# Designing a nanobody against SdhE

The target is the FAD assembly factor SdhE from a Rhodospirillaceae bacterium.

Target sequence: MPAPLDIRRRQVRFRCWHRGTREMDLLLGRFADEHLVDLTEEGLGQLEALLEAPDPQLYAWYSGREPVPATYDTFVMRLFKNFRFTPPQP

Starting nanobody, numbered sequentially along the chain: EVQLQASGGGLVQAGGSLRLSCAASRSISSFLIMGWYRQAPGKQRELVASIFSDGLTNYPDSVKGRFAISRDNAENTVYLQMNSLKPEDTAVYYCNTIDRDGRRFWGQGTQVTVSS

This is the structural model for those sequences.
Amino acid sequence: MPAPLDIRRRQVRFRCWHRGTREMDLLLGRFADEHLVDLTEEGLGQLEALLEAPDPQLYAWYSGREPVPATYDTFVMRLFKNFRFTPPQP
Amino acid sequence: EVQLQASGGGLVQAGGSLRLSCAASRSISSFLIMGWYRQAPGKQRELVASIFSDGLTNYPDSVKGRFAISRDNAENTVYLQMNSLKPEDTAVYYCNTIDRDGRRFWGQGTQVTVSS
Repeated sequence: MPAPLDIRRRQVRFRCWHRGTREMDLLLGRFADEHLVDLTEEGLGQLEALLEAPDPQLYAWYSGREPVPATYDTFVMRLFKNFRFTPPQP
Repeated sequence: EVQLQASGGGLVQAGGSLRLSCAASRSISSFLIMGWYRQAPGKQRELVASIFSDGLTNYPDSVKGRFAISRDNAENTVYLQMNSLKPEDTAVYYCNTIDRDGRRFWGQGTQVTVSS
């Protein structure tokens, strides 16, 4: 049985805040805090899949340094690329 | 600084239709996303439809095929066409926008009541 949707949202939020670097924690964590309410169950699945990609790759897609592959060209990616984020100073 | 006015709610029999309107105090072309959310008593607010500035739409399975979001930039209005209404669609419906700076704005709610 799949986990209830509210449990999945909390798990995804935790994954977003615990990426292992300050910059990626803040980028993905703040994104989750703002936009999880905007995701359908399908959208939550898209985010779950996106979080399996390596963080350097996620940032390259987010920043536009690399094109987004068709596999990840989803509603969630649209939200993510439009999310305004100022990286923390070193 | 953005005002959203939702209207069009009411009482309708199951199987019926309603169209909700959300009029914006600014050009809706300046918004990144517009959406409709609903909240039934004792439940959390949930998304029922959203539309990006380029027209991409998104729906949860519970309303997919029955509800349609659309917009009219000339009228600064976003619509929710609700067809095949069910008693479980009974809720207060709210419109919402996110502008291009990431600022979120909520409208007043409009009550939708679907009788069996």

All structures and binding outcomes here are predictions from computer-modelled interfaces, not measurements.

1. Would you expect changing the binder's asparagine 58 to glycine and isoleucine 98 to arginine to help it engage the target? No, predicted binding is far worse, and no reliable complex emerges. Asn58 in CDR2 originally rests against the target's Phe75, while Ile98 in CDR3 grazes the target's His35 and Asp38. Glycine removes a packing side chain and arginine adds a long, charged one, so either could be responsible.

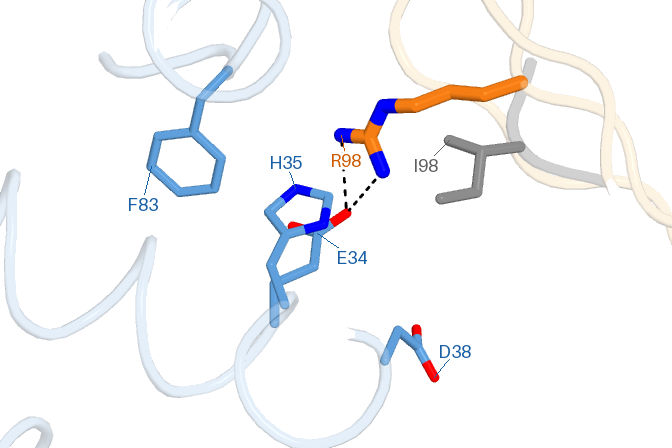
Isoleucine 98 to arginine near the target's Glu34, His35, Asp38 and Phe83, with the old side chain gray, the new one orange and target residues blue. Throughout, dashed lines are the polar contacts of just the one model drawn; the text follows the consensus of the predictions, so the two can differ.

2. Which way does binding move on changing tyrosine 59 to asparagine, glycine 102 to arginine and arginine 104 to leucine? The prediction falls steeply, with no dependable pose. Tyr59 and Gly102 only brush the target, but Arg104 in CDR3 forms salt bridges with the target's Glu34 and Asp38 and a hydrogen bond to the Glu34 backbone. Leucine can supply none of these, though the three changes are not separated here.

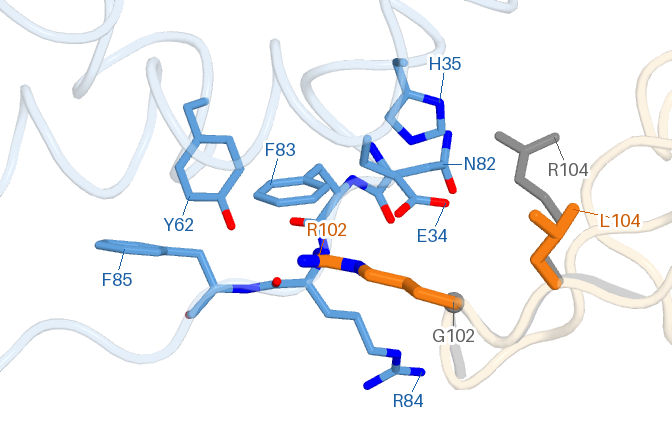
Arginine 104 to leucine and glycine 102 to arginine, overlaid on the earlier pose, near the target's Glu34, His35, Asn82 and Arg84.

3. Does changing serine 50 to tyrosine and arginine 104 to methionine raise, lower or preserve binding? It lowers predicted binding sharply, leaving the pose uncertain. Ser50 in CDR2 lightly touches the target's Phe75, and tyrosine needs much more room. Methionine keeps much of arginine's length but has no charge to offer the target's acidic residues.

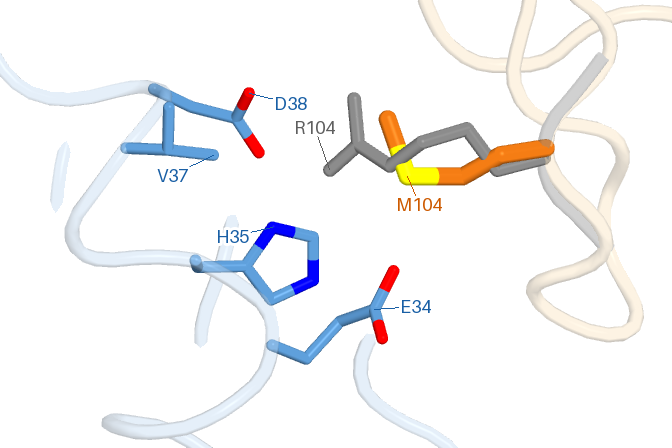
Arginine 104 to methionine, overlaid on the earlier pose, near the target's Glu34, His35, Val37 and Asp38.

4. Should arginine 104 to isoleucine, alone, help the binder? No, it should hinder engagement severely, and the model finds no convincing complex. Every hydrophobic replacement at this position has now appeared in a much poorer design, and this one isolates the effect. The target's Glu34 and Asp38 probably need a positively charged, hydrogen-bonding partner.

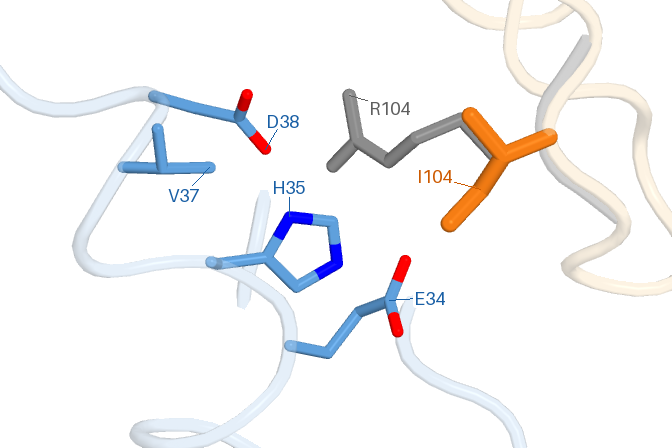
Arginine 104 to isoleucine, overlaid on the earlier pose, near the target's Glu34, His35, Val37 and Asp38.

5. In which direction does serine 50 to tyrosine move binding by itself? Predicted binding drops a long way, again without a trustworthy pose. Serine's slight contact with the target's Phe75 might look like room for aromatic packing, but the space is probably too tight for a ring.

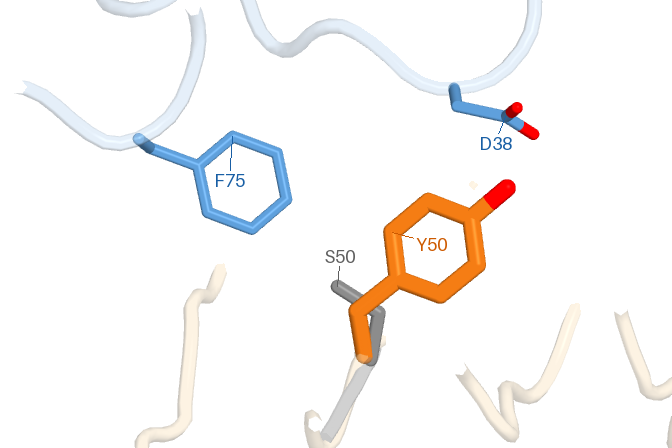
Serine 50 to tyrosine, overlaid on the earlier pose, near the target's Asp38 and Phe75.

6. Is binding raised, lowered or preserved by leucine 32 to alanine, tyrosine 59 to lysine and isoleucine 98 to valine? It is predicted to be greatly lowered, and the binder cannot be placed reliably. Leu32 in CDR1 lies against the target's Asn82, while Tyr59 and Ile98 make only glancing contacts. Two side chains shrink and the third gains a charge, so the cause is unresolved. The starting sequence is still the best design so far.

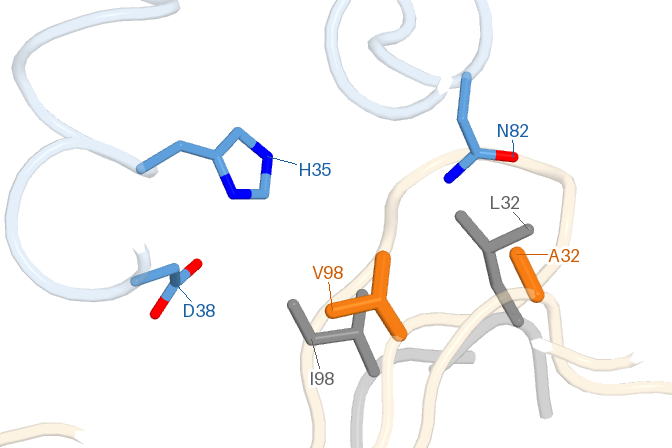
Leucine 32 to alanine and isoleucine 98 to valine near the target's His35, Asp38 and Asn82.

7. Would you expect arginine 100 to phenylalanine to help? Yes, it should, and it is carried forward as the best design so far. This CDR3 position trades a backbone hydrogen bond with the target's Arg84 for a light touch on the target's Asn82. Elsewhere, the binder's Ile33 meets the target's Phe75, and its Asn58 packs against and hydrogen-bonds to the target's Thr40, while its Phe52 leaves the target's Leu79. The benefit may come from this resettling rather than from the ring's own contact.

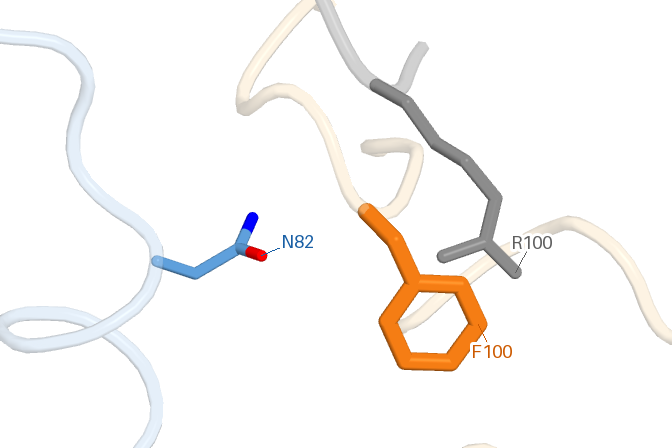
Arginine 100 to phenylalanine near the target's Asn82.

8. Which way does binding go with phenylalanine 100 to serine? Downward, according to the prediction. The backbone hydrogen bond to the target's Arg84 returns, but the binder's Asn58 loses its hold on the target's Thr40. Serine resembles the original arginine in both respects, which suggests that phenylalanine does more than remove a positive charge.

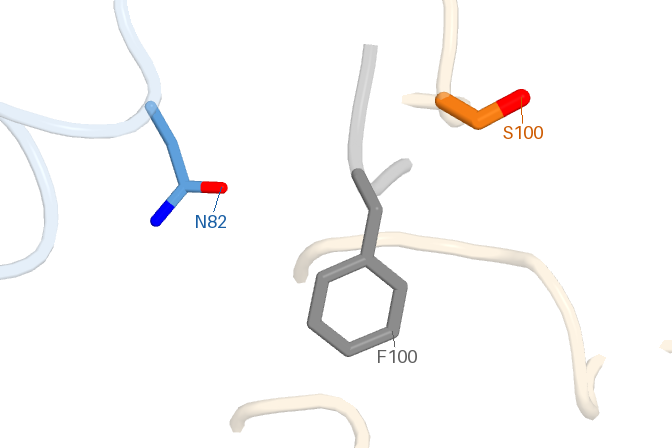
Phenylalanine 100 to serine near the target's Asn82.

9. Does glycine 102 to asparagine raise, lower or preserve binding? It roughly preserves it in the model, and the change is not kept. Glycine only skims the target's Asn82, whereas asparagine hydrogen-bonds to the target's His35 and Asn82 and packs against its Phe83. These additions bring no clear gain, perhaps because the polar groups give up similar bonds to water.

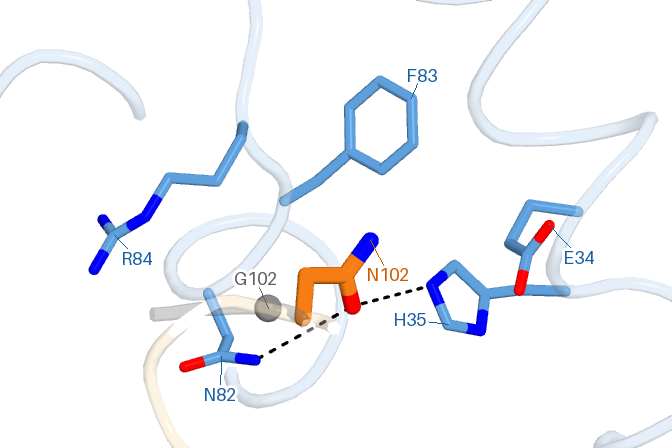
Glycine 102 to asparagine near the target's Glu34, His35, Asn82, Phe83 and Arg84.

10. Should asparagine 58 to tryptophan with aspartate 101 to isoleucine help the binder engage? No, engagement is predicted to suffer badly, and no credible pose remains. Asn58 fits against the target's Thr40 and Phe75, where tryptophan may be too bulky. Asp101 in CDR3 makes a salt bridge and a backbone hydrogen bond with the target's Arg84, and isoleucine cannot keep the salt bridge. Neither change is tested alone.

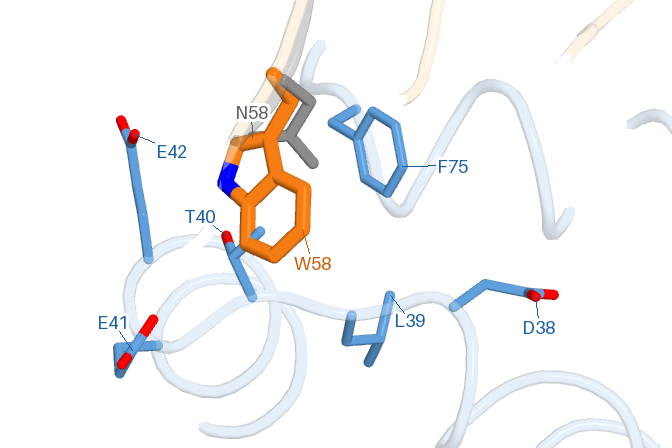
Asparagine 58 to tryptophan, overlaid on the earlier pose, near the target's Asp38, Leu39, Thr40 and Phe75.

11. What direction does binding take with isoleucine 98 to valine alone? Its predicted strength falls sharply. Isoleucine grazes the target's His35, Asp38 and Asn82, while valine grazes only its Glu34. The binder's Ile33 also leaves the target's Phe75, and its Asn58 leaves the target's Thr40. Losing one carbon seems to disturb the wider fit, though such light local contacts hardly explain so large an effect.

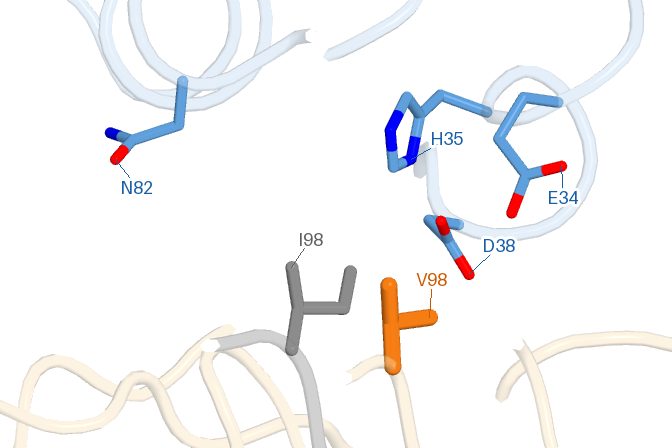
Isoleucine 98 to valine near the target's Glu34, His35, Asp38 and Asn82.

12. Do phenylalanine 52 to leucine, tyrosine 59 to asparagine and glycine 102 to methionine raise, lower or preserve binding? Together they lower it greatly in the prediction. Leucine in CDR2 keeps phenylalanine's packing against the target's Phe75 and Arg78, position 59 still brushes the target's Thr40, and methionine reaches the target's Phe83. The binder's Asp99 loses a backbone hydrogen bond to the target's Asn82, but other packing is gained, so the contacts leave the size of the drop unexplained.

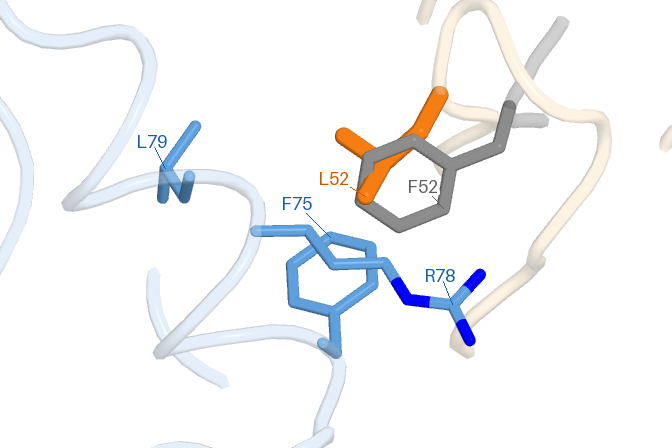
Phenylalanine 52 to leucine near the target's Phe75, Arg78 and Leu79.

13. Would serine 50 to tyrosine help now that Phe100 is present? No, it should hinder engagement severely, with no well-defined complex. As in design 5, a large ring replaces a small side chain next to the target's Phe75, and crowding remains the likely reason.

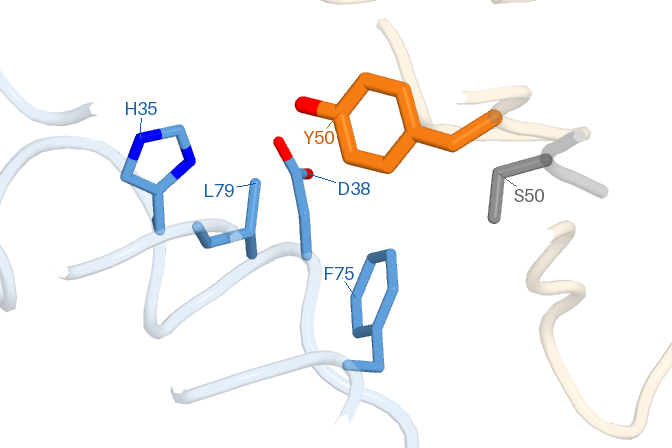
Serine 50 to tyrosine near the target's His35, Asp38, Phe75 and Leu79.

14. Which way do phenylalanine 52 to leucine and glycine 102 to asparagine move binding? Predicted binding deteriorates. Leu52 keeps contact with the target's Phe75 but loses its Arg78, while Asn102 packs against the target's Phe83 and hydrogen-bonds to its Arg84 backbone. The binder's Asp99 again loses its bond to the target's Asn82. Since Asn102 alone is about neutral, suspicion falls on leucine in this setting, or on the pairing.

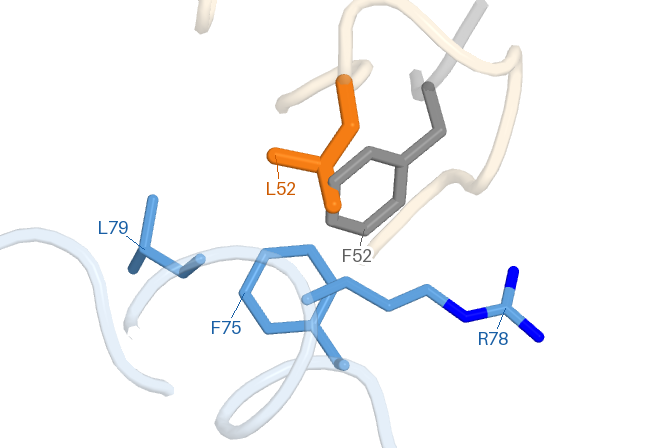
Phenylalanine 52 to leucine near the target's Phe75, Arg78 and Leu79.

15. Does aspartate 101 to asparagine raise, lower or preserve binding? The computed result is about the same, so Asp101 stays. The salt bridge and backbone hydrogen bond to the target's Arg84 give way to a faint contact, and the binder's Asn58 loses its hydrogen bond to the target's Thr40. These bonds appear dispensable here, so not every salt bridge is an anchor.

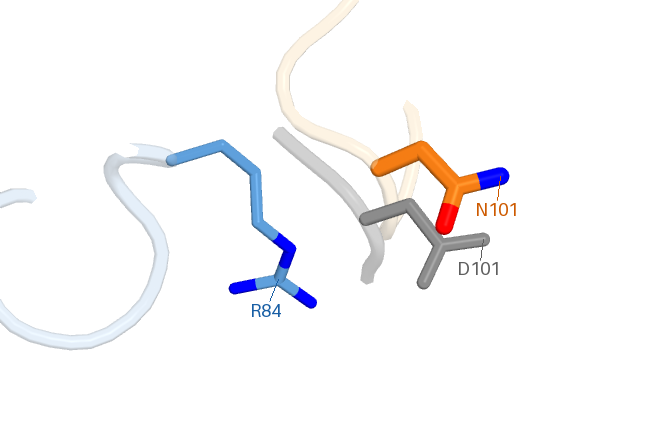
Aspartate 101 to asparagine near the target's Arg84.

16. Would you expect phenylalanine 52 to serine with asparagine 58 to glutamine to help? Yes, predicted binding improves, and both changes join Phe100 in the best design so far. Serine keeps contact with the target's Phe75 but gives up its Arg78, which the binder's Leu32 and Leu56 now pack against. Glutamine retains asparagine's hydrogen bond to the target's Thr40 and its packing on Phe75. A smaller residue at 52 and a longer one at 58 may let CDR2 settle better, but neither earns separate credit.

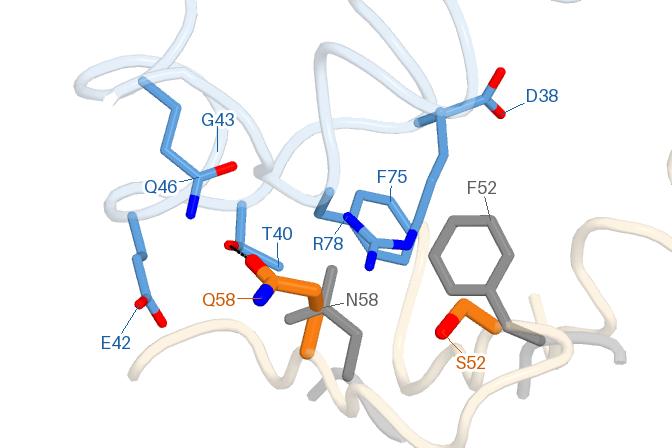
Asparagine 58 to glutamine and phenylalanine 52 to serine near the target's Asp38, Thr40, Phe75 and Arg78.

17. In which direction do serine 52 to leucine, leucine 56 to tyrosine and glycine 102 to valine move binding? Upward in the prediction, and all three are kept. Leu52 regains the target's Arg78, and Tyr56 in CDR2 extends its packing from the target's Phe75 and Arg78 to Thr74. Val102 exchanges glycine's backbone hydrogen bond with the target's Asn82 for packing against its Glu34 and His35. The binder's Gln58 also reaches the target's Leu39 and Asp38 backbone, although the binder's Tyr37 loses a hydrogen bond to that aspartate. Broader packing plausibly explains the joint gain, and Leu52's presence in two poorer designs suggests that its value depends on its neighbors.

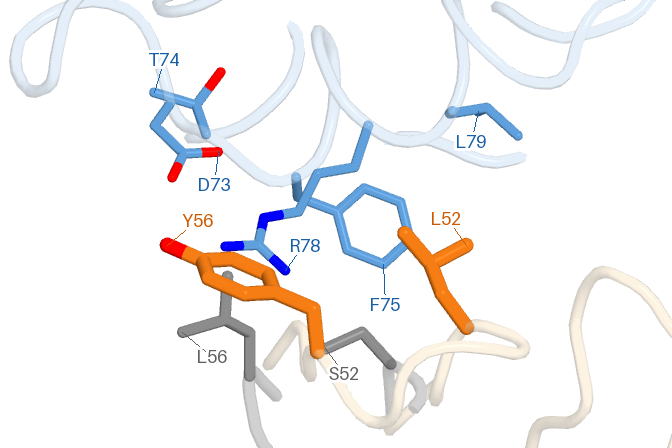
Leucine 56 to tyrosine and serine 52 to leucine near the target's Thr74, Phe75, Arg78 and Leu79.

Design 17 is the best overall, carrying Leu52, Tyr56, Gln58, Phe100 and Val102. Its interface is modelled with confidence, and it is predicted to bind far better than the starting nanobody.

Final sequence: EVQLQASGGGLVQAGGSLRLSCAASRSISSFLIMGWYRQAPGKQRELVASILSDGYTQYPDSVKGRFAISRDNAENTVYLQMNSLKPEDTAVYYCNTIDFDVRRFWGQGTQVTVSS

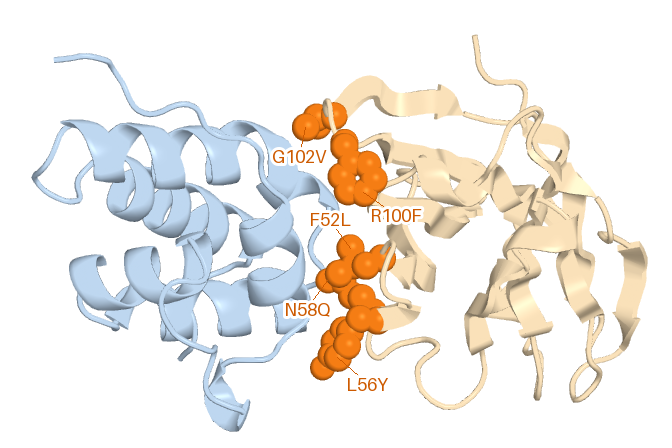
The whole final complex, with the target pale blue, the binder pale orange and side chains that differ from the start shown as orange spheres.

Against this target, the predictions favor a binder with arginine at 104 facing the target's acidic Glu34 and Asp38. They also favor hydrophobic and aromatic cover over the target's Thr74, Phe75, Arg78 and Leu79, supplied by the binder's Leu32, Ile33, Leu52 and Tyr56, with its Asp54 pairing with that arginine. An amide at binder position 58, glutamine in the best combination, suits the target's Thr40 and nearby backbone. In CDR3, phenylalanine is preferred at 100, beside the target's Asn82 and Arg84, and isoleucine at 98. Binder position 102 accommodates glycine, asparagine or valine, and the charge at 101 appears optional.

The predictions argue against a hydrophobic replacement for the binder's Arg104, tyrosine in place of its small Ser50, and trimming its Ile98 to valine. Glycine or tryptophan at 58 and replacements for Tyr59 also merit caution, although they fare poorly only alongside other changes.